# Reading an antibody interface on a Streptomyces ATPase-like domain

The surface covered here has two characters. One side is helical, with acidic D25 and D29 near H89, A93 and L94. The other is mostly strand, running from E96 to G101, with R60 and F112 close by. It belongs to a histidine kinase/HSP90-like ATPase domain-containing protein from Streptomyces.

Target sequence: MSEARSWASDFLCGLSRMHPPASSDAHDDVLLVVSALSSNAFAFAPGPFTLTLGSTLSGRVHVALTDTNPTEPRPRPFDLNGCGGLGWHLINALAEQTIIGPEVDGKTVHTFLPW

The binder is an antibody Fv. In the starting model, VH mostly covers the helical side: L28, F31 and Y32 meet H89, L54 meets L94, and R55 forms salt bridges with D25 and D29. VL covers the strands through Y30, W92 and L93. Residues are numbered sequentially along each chain.

Starting design: VH: EVQLVQSGPELKKPGASVKVSCKASGYLFAFYRINWVRQAPGQGLEWMGWIRALRDKLTYADDFKGRFVFSLDTSVSTAYLQISSLKAEDTAVYYCERQQEIDNWGQGTLVTVSS VL: DIQVTQSPSSLSASVGDRVTITCITSTDIYNALNWYQQKPGKVPKLLISGASTLQPGVPSRFSGSGSGTDFTLTISSLQPEDVATYYCLQYWLSQLTFGQGTKVEIK

This is the structural model for those sequences.
């Protein structure tokens, strides 16, 4: 989990040098989404997850996480029981778009954030 | 339980202003967009834009940049649409709607602009 | 600006008929498309989210399919209570566009 955030921070530092973010919040918001996606995968999906970060032609950051739980995530009051419990609400709030892609043994959560 | 309750119908003369309210309950108000949607008599649905408290974001559709102003009062979980310099063609039902993947529409507010 | 072309603008069919409504978008929106039903004097009701996810309480005769740019709402067996206007909504990346609507009537 901390490795995913650290890796994402390194990617964003590199991206910032080439394409500075539009606001000071953009960098932190991507890290929050990475942390929330990773926490959800760790808490609710057995096995490994794969985290992918990239930039889009429209100047957005694409964060994708593939895990082994095919169940589609849903915001619920029970998911809001603490710092980790706000994860899905934060993902939906901070991302301009969220897409759930089915996989053979899991799912991919795609998020697109402003940069 | 999520509810969006809008203010009552308005009858206005051209050149006046109107402010429609949309009081939300049952969810994390600051985290979700409130969309405004217009429907003129006998016409289709027309997206006007959205506003969200988290990160102070808003977007207007191109045709609604100008006389249309969105605002929020988070202390009472209420979104507002203000229309200035009213014209006859502003006659319509105005809906508020919480973020499109959840079926939460206000009941609509009829604004009639007539001399 | 993402354009949405919904067709047909109206249709008339018999009870029990299979009805198909299409929406085509000007750019790839993956599955960021909803279908709504609106009866006269009523608020719009969400039927299908994410191109294909049927909402709770919506009859199973309604289904959605498609991804990318081509999307379809199907009513497998039209019922009298399905008389309404149907709208698609694309919601890709903070910009929303409604289709023009399809008025469905019984012959």
């Amino acid at each position: 989990m901390s490795e995913a955030r650290s890796w994402a921070s390194d990617f964003l530092c590199g991206l910032s040098r080439m394409h500075p973010p539009a606001s000071s919040d953009a960098h932190d918001d991507v890290l929050l989404v990475v942390s929330a996606l990773s926490s959800n995968a760790f808490a609710f999906a057995p096995g490994p997850f794969t985290l992918t970060l990239g930039s889009t032609l429209s100047g957005r950051v694409h964060v994708a996480l593939t895990d082994t739980n095919p169940t589609e995530p849903r915001p619920r009051p029970f998911d809001l029981n603490g710092c980790g419990g706000l994860g899905w609400h934060l993902i939906n709030a901070l991302a301009e778009q969220t897409i759930i892609g089915p996989e053979v043994d899991g799912k991919t959560v795609h998020t697109f954030l402003p940069w | 339980e999520v509810q969006l309750v809008q203010s009552g119908p308005e009858l206005k003369k051209p050149g006046a202003s109107v402010k429609v309210s949309c009081k939300a309950s049952g969810y994390l108000f600051a985290f979700y967009r409130i969309n405004w949607v217009r429907q003129a008599p006998g016409q289709g649905l027309e997206w006007m834009g959205w506003i969200r408290a988290l990160r102070d974001k808003l977007t207007y559709a191109d045709d609604f940049k100008g006389r249309f102003v969105f605002s929020l009062d988070t202390s009472v979980s209420t979104a507002y649409l203000q229309i200035s310099s009213l014209k006859a063609e502003d006659t319509a039902v105005y809906y508020c709607e919480r973020q499109q993947e959840i079926d939460n529409w206000g009941q609509g507010t009829l604004v009639t602009v007539s001399s | 600006d993402i354009q949405v072309t919904q067709s047909p603008s109206s249709l008339s069919a018999s009870v029990g008929d299979r009805v198909t409504i299409t929406c085509i978008t000007s750019t790839d929106i993956y599955n960021a498309l909803n279908w709504y039903q609106q009866k006269p004097g009523k608020v719009p009701k969400l039927l299908i989210s994410g191109a294909s996810t049927l909402q709770p309480g919506v009859p199973s005769r309604f289904s959605g399919s498609g991804s990318g740019t081509d999307f379809t709402l199907t009513i497998s067996s039209l019922q009298p209570e399905d008389v309404a206007t149907y709208y698609c909504l694309q919601y890709w990346l903070s910009q929303l566009t409604f289709g023009q609507g399809t008025k469905v009537e019984i012959k």

Structures and outcomes alike are computed, not measured: each substitution is judged by how confidently a structure prediction model places the interface.

## VH L54F and I102S, VL Y30F and A32V

Q: Four substitutions arrive together: L54F in CDR-H2, I102S in CDR-H3, and Y30F and A32V in CDR-L1. Does this candidate still hold onto the target as well as before?

A: Yes, and even better, by prediction. F54 reaches L90 and A93 as well as L94, and V32 packs on Q97 and I99, where A32 only grazed Q97. F30 loses most of Y30's contact with I99, and position 102 touches nothing steadily. Larger nonpolar side chains at 54 and 32 probably suit these greasy patches, though the four changes are not separated. All four carry forward.

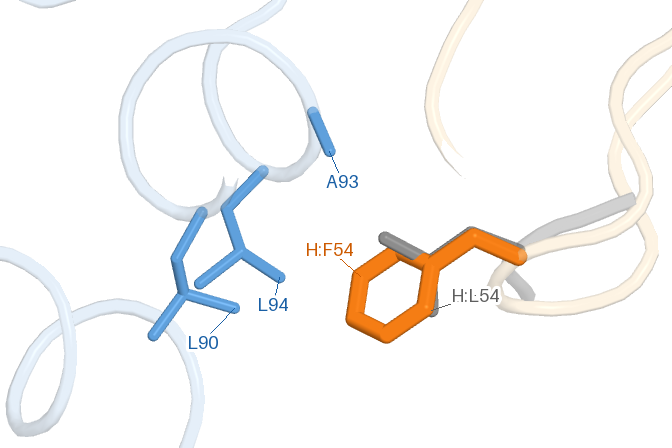
VH L54F beside target residues L90, A93 and L94, with the old side chain in gray, the new one in orange and the target in blue. Dashes in these pictures mark polar contacts in a single prediction; some don't hold up in repeat predictions, and the text doesn't count them.

## VH Y32S, VL W92Q, L93Y and S94K

Q: This candidate changes Y32S in CDR-H1 and three neighbours in CDR-L3: W92Q, L93Y and S94K. Beneficial, detrimental or neutral?

A: Detrimental, by a large predicted margin. In the running best, Y32 hydrogen-bonds to H89 and packs on it, W92 packs on Q97, I99 and F112, and L93 packs on R60 and F112. The model cannot place the variant reliably, so its new contacts are unknown. Losing the aromatic side chains of Y32 and W92 at once is a likely factor. The running best stays.

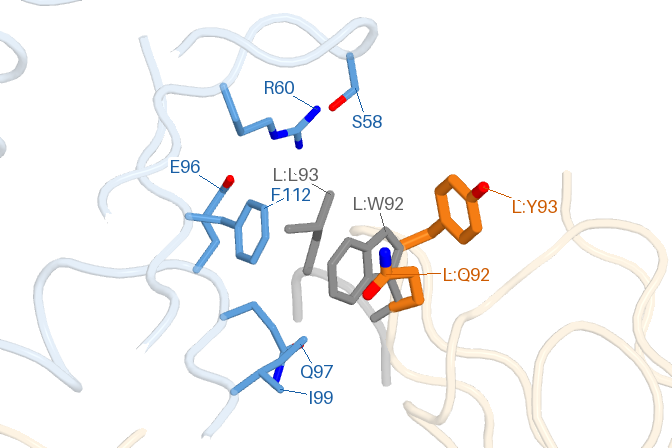
VL W92Q and L93Y laid onto the earlier design's pose, near S58, R60, E96, Q97, I99 and F112.

## VH F54Y, VL S94L

Q: F54Y adds a hydroxyl in CDR-H2, and S94L swaps a small polar residue for a greasy one in CDR-L3. Does the pair help or hurt binding to the target?

A: It hurts, the model predicts. Y54 keeps L90 and L94 but loses A93. L94 in VL packs on the target's E96, whereas S94 hydrogen-bonds to that residue's backbone. Trading a polar contact for a nonpolar one beside an acid may be part of the cost. The running best is unchanged.

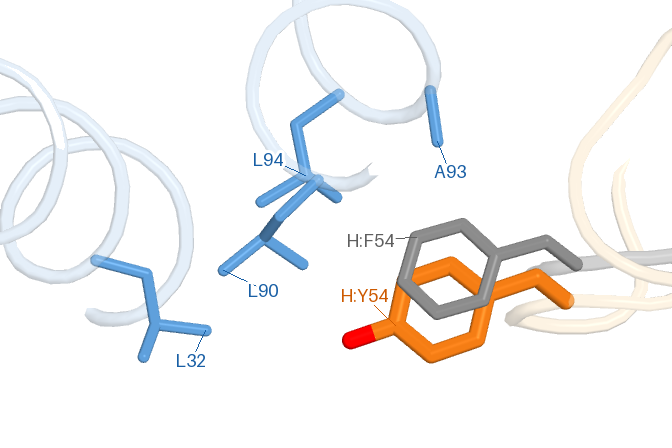
VH F54Y near target residues L32, L90, A93 and L94.

## VH R55F, VL S94R

Q: R55F removes a positive charge from CDR-H2, while S94R adds one to CDR-L3. Should this candidate bind the target worse than the running best?

A: Yes, worse, according to the prediction. R55 packs on D25 and forms a salt bridge with D29; F55 packs on L94 instead. R94 still hydrogen-bonds to the backbone of E96, so that contact survives. The lost charge pairing is the plainest suspect, since phenylalanine cannot replace it. Neither change is kept.

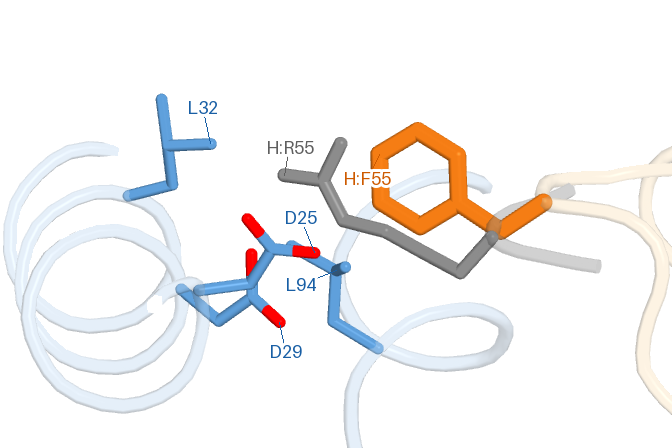
VH R55F near target residues D25, D29, L32 and L94.

## VH L28F and F31M

Q: Two CDR-H1 residues trade one nonpolar side chain for another, L28F and F31M. Does the candidate still hold the target as well as before?

A: Yes, about as well, by prediction. F28 keeps F78 but loses H89, and M31 keeps only L90 of the four residues F31 touched: L86, H89, L90 and A93. The contacts alone would suggest a loss, so they don't explain the tie. With no gain, the running best stays.

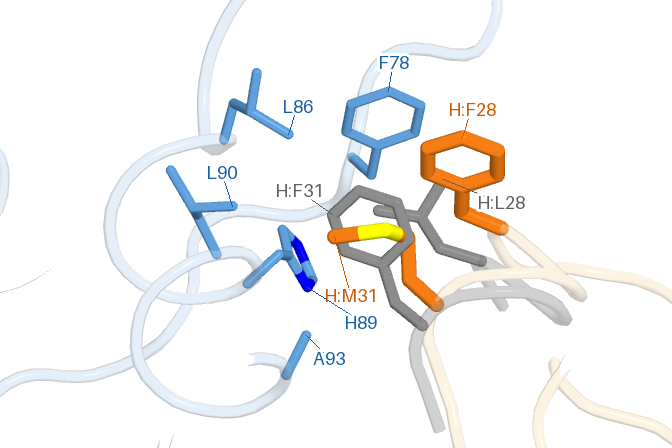
VH L28F and F31M near target residues F78, L86, H89, L90 and A93.

## VH L28Y, F31I and R52V, VL W92K

Q: L28Y and F31I alter CDR-H1, R52V alters CDR-H2, and W92K puts a charge in CDR-L3. Is the set beneficial, detrimental or neutral?

A: Detrimental, with a large predicted drop. R52 hydrogen-bonds to the backbone of A93, which valine's side chain cannot do, and W92 lies against Q97, I99 and F112, where lysine offers no aromatic ring. The variant's own pose is too uncertain to read, and the four effects can't be told apart. The running best holds.

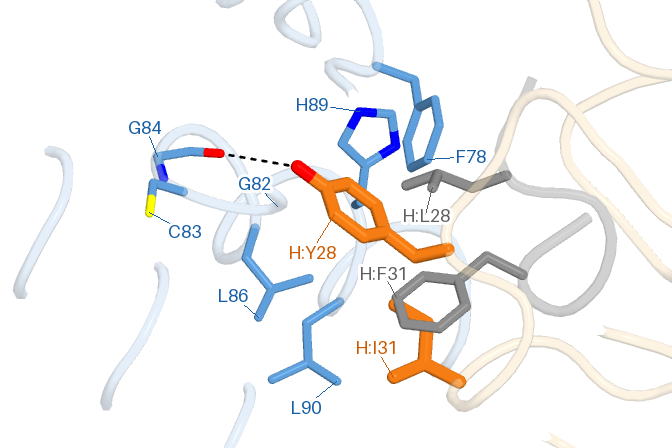
VH L28Y and F31I near target residues F78, G82, C83, G84, L86, H89 and L90.

## VH L28T and R33H, VL V32Y and S94K

Q: L28T and R33H sit in CDR-H1, V32Y in CDR-L1 and S94K in CDR-L3. Do they help or hurt binding to the target?

A: They hurt, and the predicted loss is large. L28 packs on F78 and H89, V32 on Q97 and I99, and S94 hydrogen-bonds to the backbone of E96; R33 makes only slight contact. No trustworthy arrangement emerges for the replacements. Threonine's smaller, more polar side chain may serve the F78 patch poorly, but any of the four could matter. Nothing carries forward.

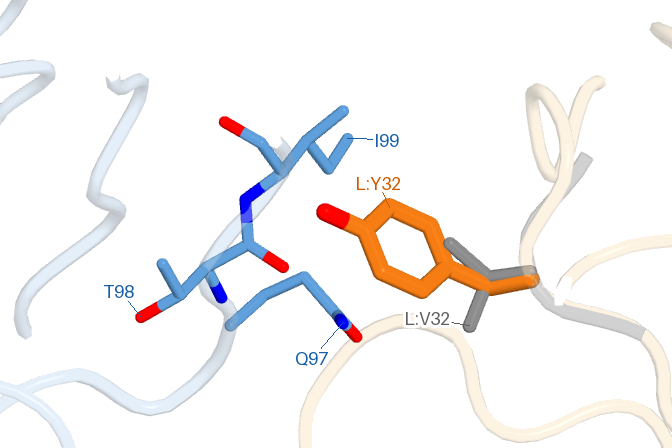
VL V32Y laid onto the earlier design's pose, near target residues Q97, T98 and I99.

## VH R52H, F54L and K57Y, VL Y91R

Q: Three substitutions fall in CDR-H2, R52H, F54L and K57Y, and Y91R falls in CDR-L3. Should we expect weaker binding than the running best?

A: Yes, much weaker in the prediction. R52's hydrogen bond to the backbone of A93 and F54's packing on L90, A93 and L94 are both put at risk, while K57 and Y91 make only marginal contact beforehand. The model loses confidence in where the variant sits. Shrinking F54 may contribute, but the grouping hides its share. The running best stays.

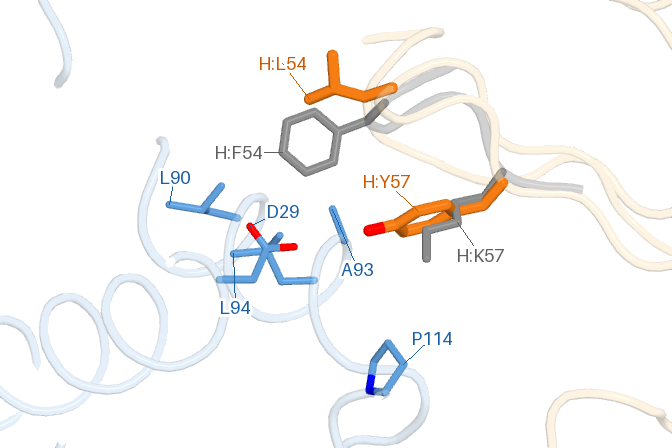
VH F54L and K57Y laid onto the earlier design's pose, near D29, L90, A93, L94 and P114.

## VL V32A and Y91H

Q: V32A trims CDR-L1, and Y91H changes the ring in CDR-L3. Does this candidate hold on as well as before?

A: Yes, just as well, by prediction. A32 only brushes Q97 and no longer reaches I99, and H91 touches Q97 as lightly as Y91 did. F54's contact with L90 and S94's hydrogen bond to the backbone of E96 also disappear. Why these losses cost nothing is not clear from the contacts. The running best, with V32, remains.

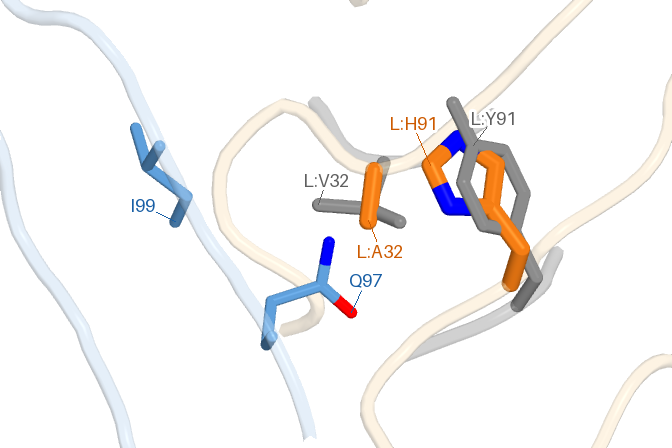
VL V32A and Y91H near target residues Q97 and I99.

## VH F31N, VL S94Y

Q: F31N puts a polar amide in CDR-H1, and S94Y puts a bulky ring in CDR-L3. Beneficial, detrimental or neutral?

A: Detrimental, strongly so in the model. F31 packs on L86, H89, L90 and A93, a largely nonpolar pocket that asparagine probably fills poorly. S94's hydrogen bond to the backbone of E96 is also at stake. The variant has no dependable pose, and the two changes can't be separated. The running best is kept.

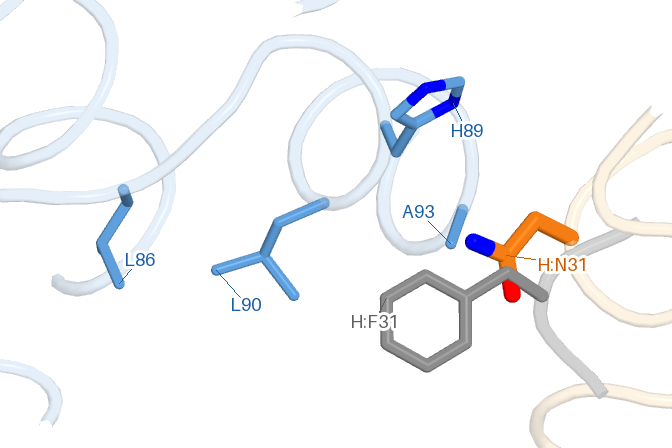
VH F31N near target residues L86, H89, L90 and A93.

## VH F54L and R55Y

Q: Two adjacent CDR-H2 residues change, F54L and R55Y. Do they help or hurt binding to the target?

A: They hurt, with a large predicted loss. F54 covers L90, A93 and L94, and R55 packs on D25 and pairs with D29. Tyrosine has no positive charge to offer those acids, a reasonable explanation that also fits R55F. The new contacts can't be read with confidence, and F54L may add to the damage. Both changes are dropped.

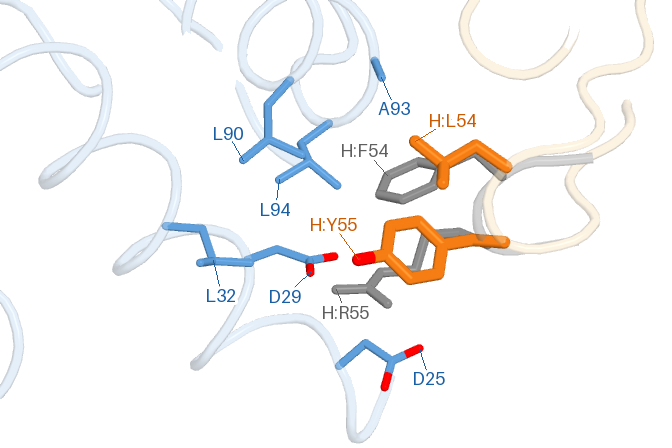
VH F54L and R55Y near target residues D25, D29, L32, L90, A93 and L94.

## VH R52Y, VL V32L, Y91F and L93F

Q: R52Y changes CDR-H2, V32L changes CDR-L1, and Y91F and L93F change CDR-L3. Should this candidate bind worse than the running best?

A: Yes, worse, by prediction. Some contacts hold or grow: Y52 keeps the hydrogen bond to A93's backbone and packs on A93, L32 keeps Q97 and I99, and F91 packs on Q97. But F93 loses F112 and its own backbone's hydrogen bond to Q97, and W92 lets go of Q97. Extra aromatic bulk in CDR-L3 may disturb its neighbours. The running best stands.

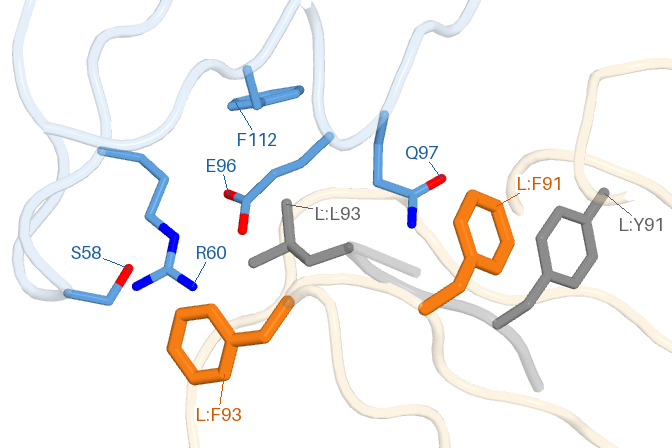
VL Y91F and L93F near target residues S58, R60, E96, Q97 and F112.

## VH L28R and Y32T, VL L93D and S94D

Q: L28R and Y32T alter CDR-H1, while L93D and S94D place two acids in CDR-L3. Does the candidate still hold the target as well as before?

A: No, far less well in the prediction. L93 packs on R60 and F112, and S94 hydrogen-bonds to the backbone of E96; Y32 and L28 both meet H89. The modelled variant is too uncertain to show what replaces them. Negative charge near E96 is a plausible problem, though not an isolated one. No change is adopted.

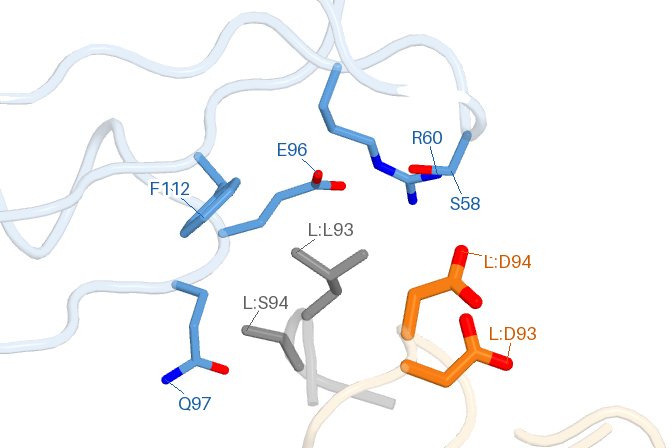
VL L93D and S94D laid onto the earlier design's pose, near S58, R60, E96, Q97 and F112.

## VH R52K, VL V32A, Y91N and Q95V

Q: R52K keeps a positive charge in CDR-H2. V32A trims CDR-L1, and Y91N and Q95V alter CDR-L3. Beneficial, detrimental or neutral?

A: Neutral, by prediction. K52 still hydrogen-bonds to the backbone of A93, which may help explain the tolerance. A32 and N91 merely skim Q97, and position 95 has no steady contact either way. S94's hydrogen bond moves from E96's backbone to its side chain. Without a gain, the running best keeps its place.

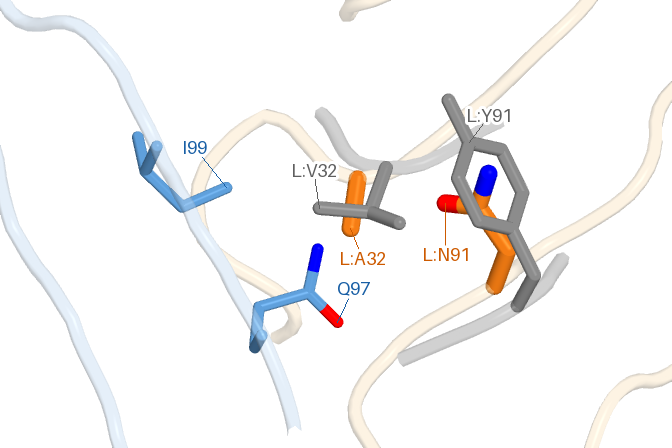
VL V32A and Y91N near target residues Q97 and I99.

## VH L28P, VL L93S

Q: L28P brings a rigid residue into CDR-H1, and L93S replaces a greasy side chain with a small polar one in CDR-L3. Do they help or hurt binding to the target?

A: They help, the model predicts. P28 keeps H89 but loses F78, and S93 only skims R60, giving up L93's packing and backbone hydrogen bond to Q97. Yet the pose shifts: Y32 now also hydrogen-bonds to and packs on N92, and R33 hydrogen-bonds to the backbone of E96. These new polar contacts may repay the losses, but the pair isn't separated. Both join the running best.

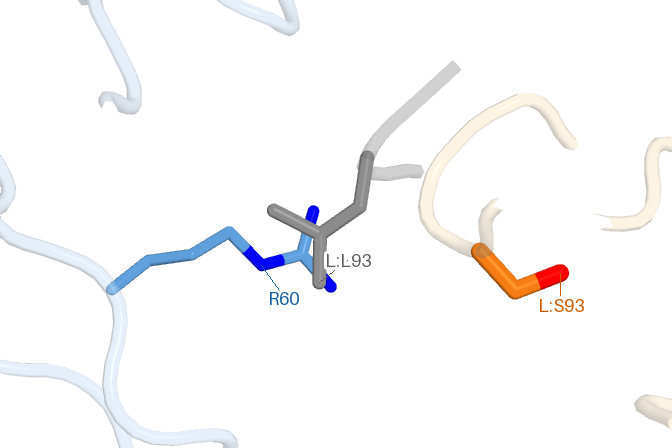
VL L93S near target residue R60, with the old binder laid onto the new pose.

## VH F54M, VL S93L

Q: F54M makes CDR-H2 flexible where it was aromatic, and S93L restores the earlier leucine in CDR-L3. Should this candidate bind worse than the running best?

A: Yes, worse, in the prediction. M54 only skims L90, A93 and L94, where F54 packs on A93 and L94. L93 regains R60, F112 and its backbone hydrogen bond to Q97, but the pose shifts again, and the hydrogen bonds from R33 to the backbone of E96 and from T53 to the backbone of I100 vanish. Losing the aromatic ring may matter, yet either change could be responsible. F54 and S93 stay.

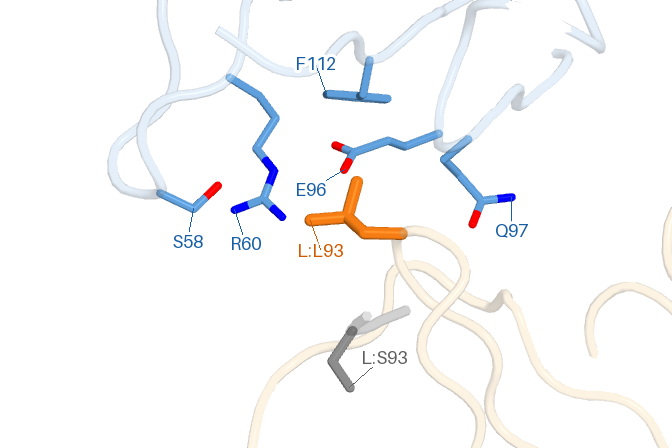
VL S93L near S58, R60, E96, Q97 and F112, with the old binder laid onto the new pose.

## VH F31E, R33L and F54W, VL F30Y

Q: F31E and R33L alter CDR-H1, F54W enlarges the CDR-H2 ring, and F30Y restores a hydroxyl in CDR-L1. Does the candidate hold on as well as before?

A: No, far less well, by prediction. F31 packs on H89 and A93, R33 hydrogen-bonds to the backbone of E96, F54 packs on A93 and L94, and F30 packs on F112. None of the replacements can be placed with confidence. A charged glutamate is an unlikely substitute for F31's nonpolar packing, and leucine's side chain cannot make R33's hydrogen bond. The running best remains.

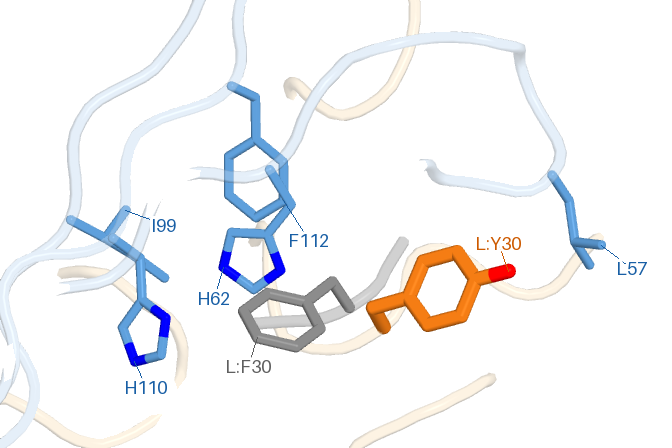
VL F30Y laid onto the earlier design's pose, near L57, H62, I99, H110 and F112.

## VH P28L and F54L, VL T53D and Y91W

Q: P28L and F54L restore two earlier leucines in VH, T53D adds an acid in CDR-L2, and Y91W enlarges a CDR-L3 ring. Beneficial, detrimental or neutral?

A: Detrimental, by a wide predicted margin. L28 regains F78, and W91 keeps Y91's contacts with Q97, but L54 retains only L94. T53 gives up its hydrogen bond to the backbone of I100, and D53 lies close to E72, where like charges should repel. The pose shifts, costing Y32 its contacts with N92 and R33 its hydrogen bond to the backbone of E96. The running best survives intact.

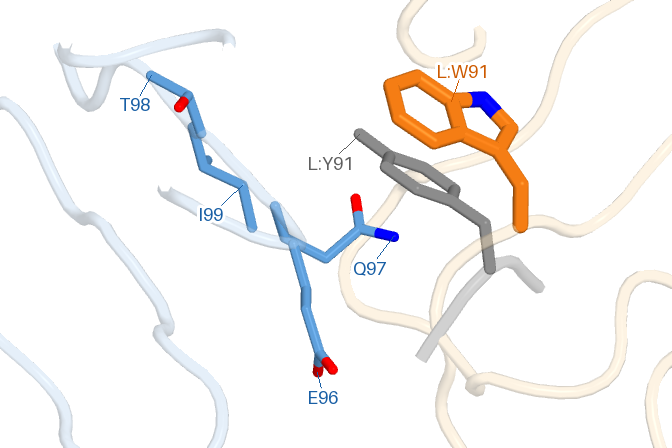
VL Y91W near target residues E96, Q97, T98 and I99.

## The best design

The best candidate carries L28P, L54F and I102S in VH, and Y30F, A32V and L93S in VL. It is predicted to be far better than the start, with moderate confidence in its interface.

Final design: VH: EVQLVQSGPELKKPGASVKVSCKASGYPFAFYRINWVRQAPGQGLEWMGWIRAFRDKLTYADDFKGRFVFSLDTSVSTAYLQISSLKAEDTAVYYCERQQESDNWGQGTLVTVSS VL: DIQVTQSPSSLSASVGDRVTITCITSTDIFNVLNWYQQKPGKVPKLLISGASTLQPGVPSRFSGSGSGTDFTLTISSLQPEDVATYYCLQYWSSQLTFGQGTKVEIK

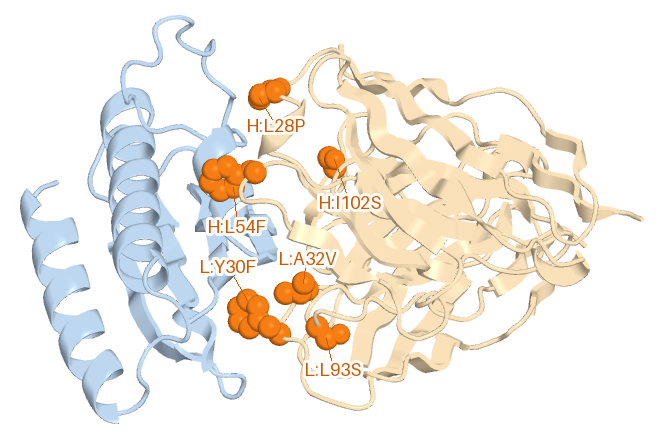
The whole final complex, with the target in pale blue, the binder in pale orange and the side chains that differ from the start as orange spheres.

## What this target wants from a binder

On the helical side, the predictions favor a positive charge at VH 55, facing D25 and D29; both aromatic replacements appear in weaker candidates. They favor phenylalanine at VH 54 against A93 and L94, since every candidate that replaces it does worse, always alongside other changes. VH 31 suits a nonpolar side chain: methionine is tolerated, while asparagine and glutamate appear only in large losses. So does isoleucine, so greasiness alone may not be enough. VH 52 should keep a side chain that can hydrogen-bond to A93's backbone, with lysine a tolerated alternative to arginine. Y32 is worth keeping for H89 and N92, and R33 for the backbone of E96.

On the strand side, the predictions favor keeping W92 against T56, R60 and F112, and T53 for the backbone of I100. VL 32 accepts valine or alanine about equally, while leucine and tyrosine appear only in weaker candidates. VL 91 tolerates histidine and asparagine. Small serines at VL 93 and 94 belong to the best design, and bulkier or charged replacements there accompany losses, though never alone.

What to avoid, then, is acid near E72 or E96, loss of the charge facing D25 and D29, and several simultaneous changes at the aromatic contacts. Most of these lessons come from grouped substitutions, so they are best treated as leads to test one at a time.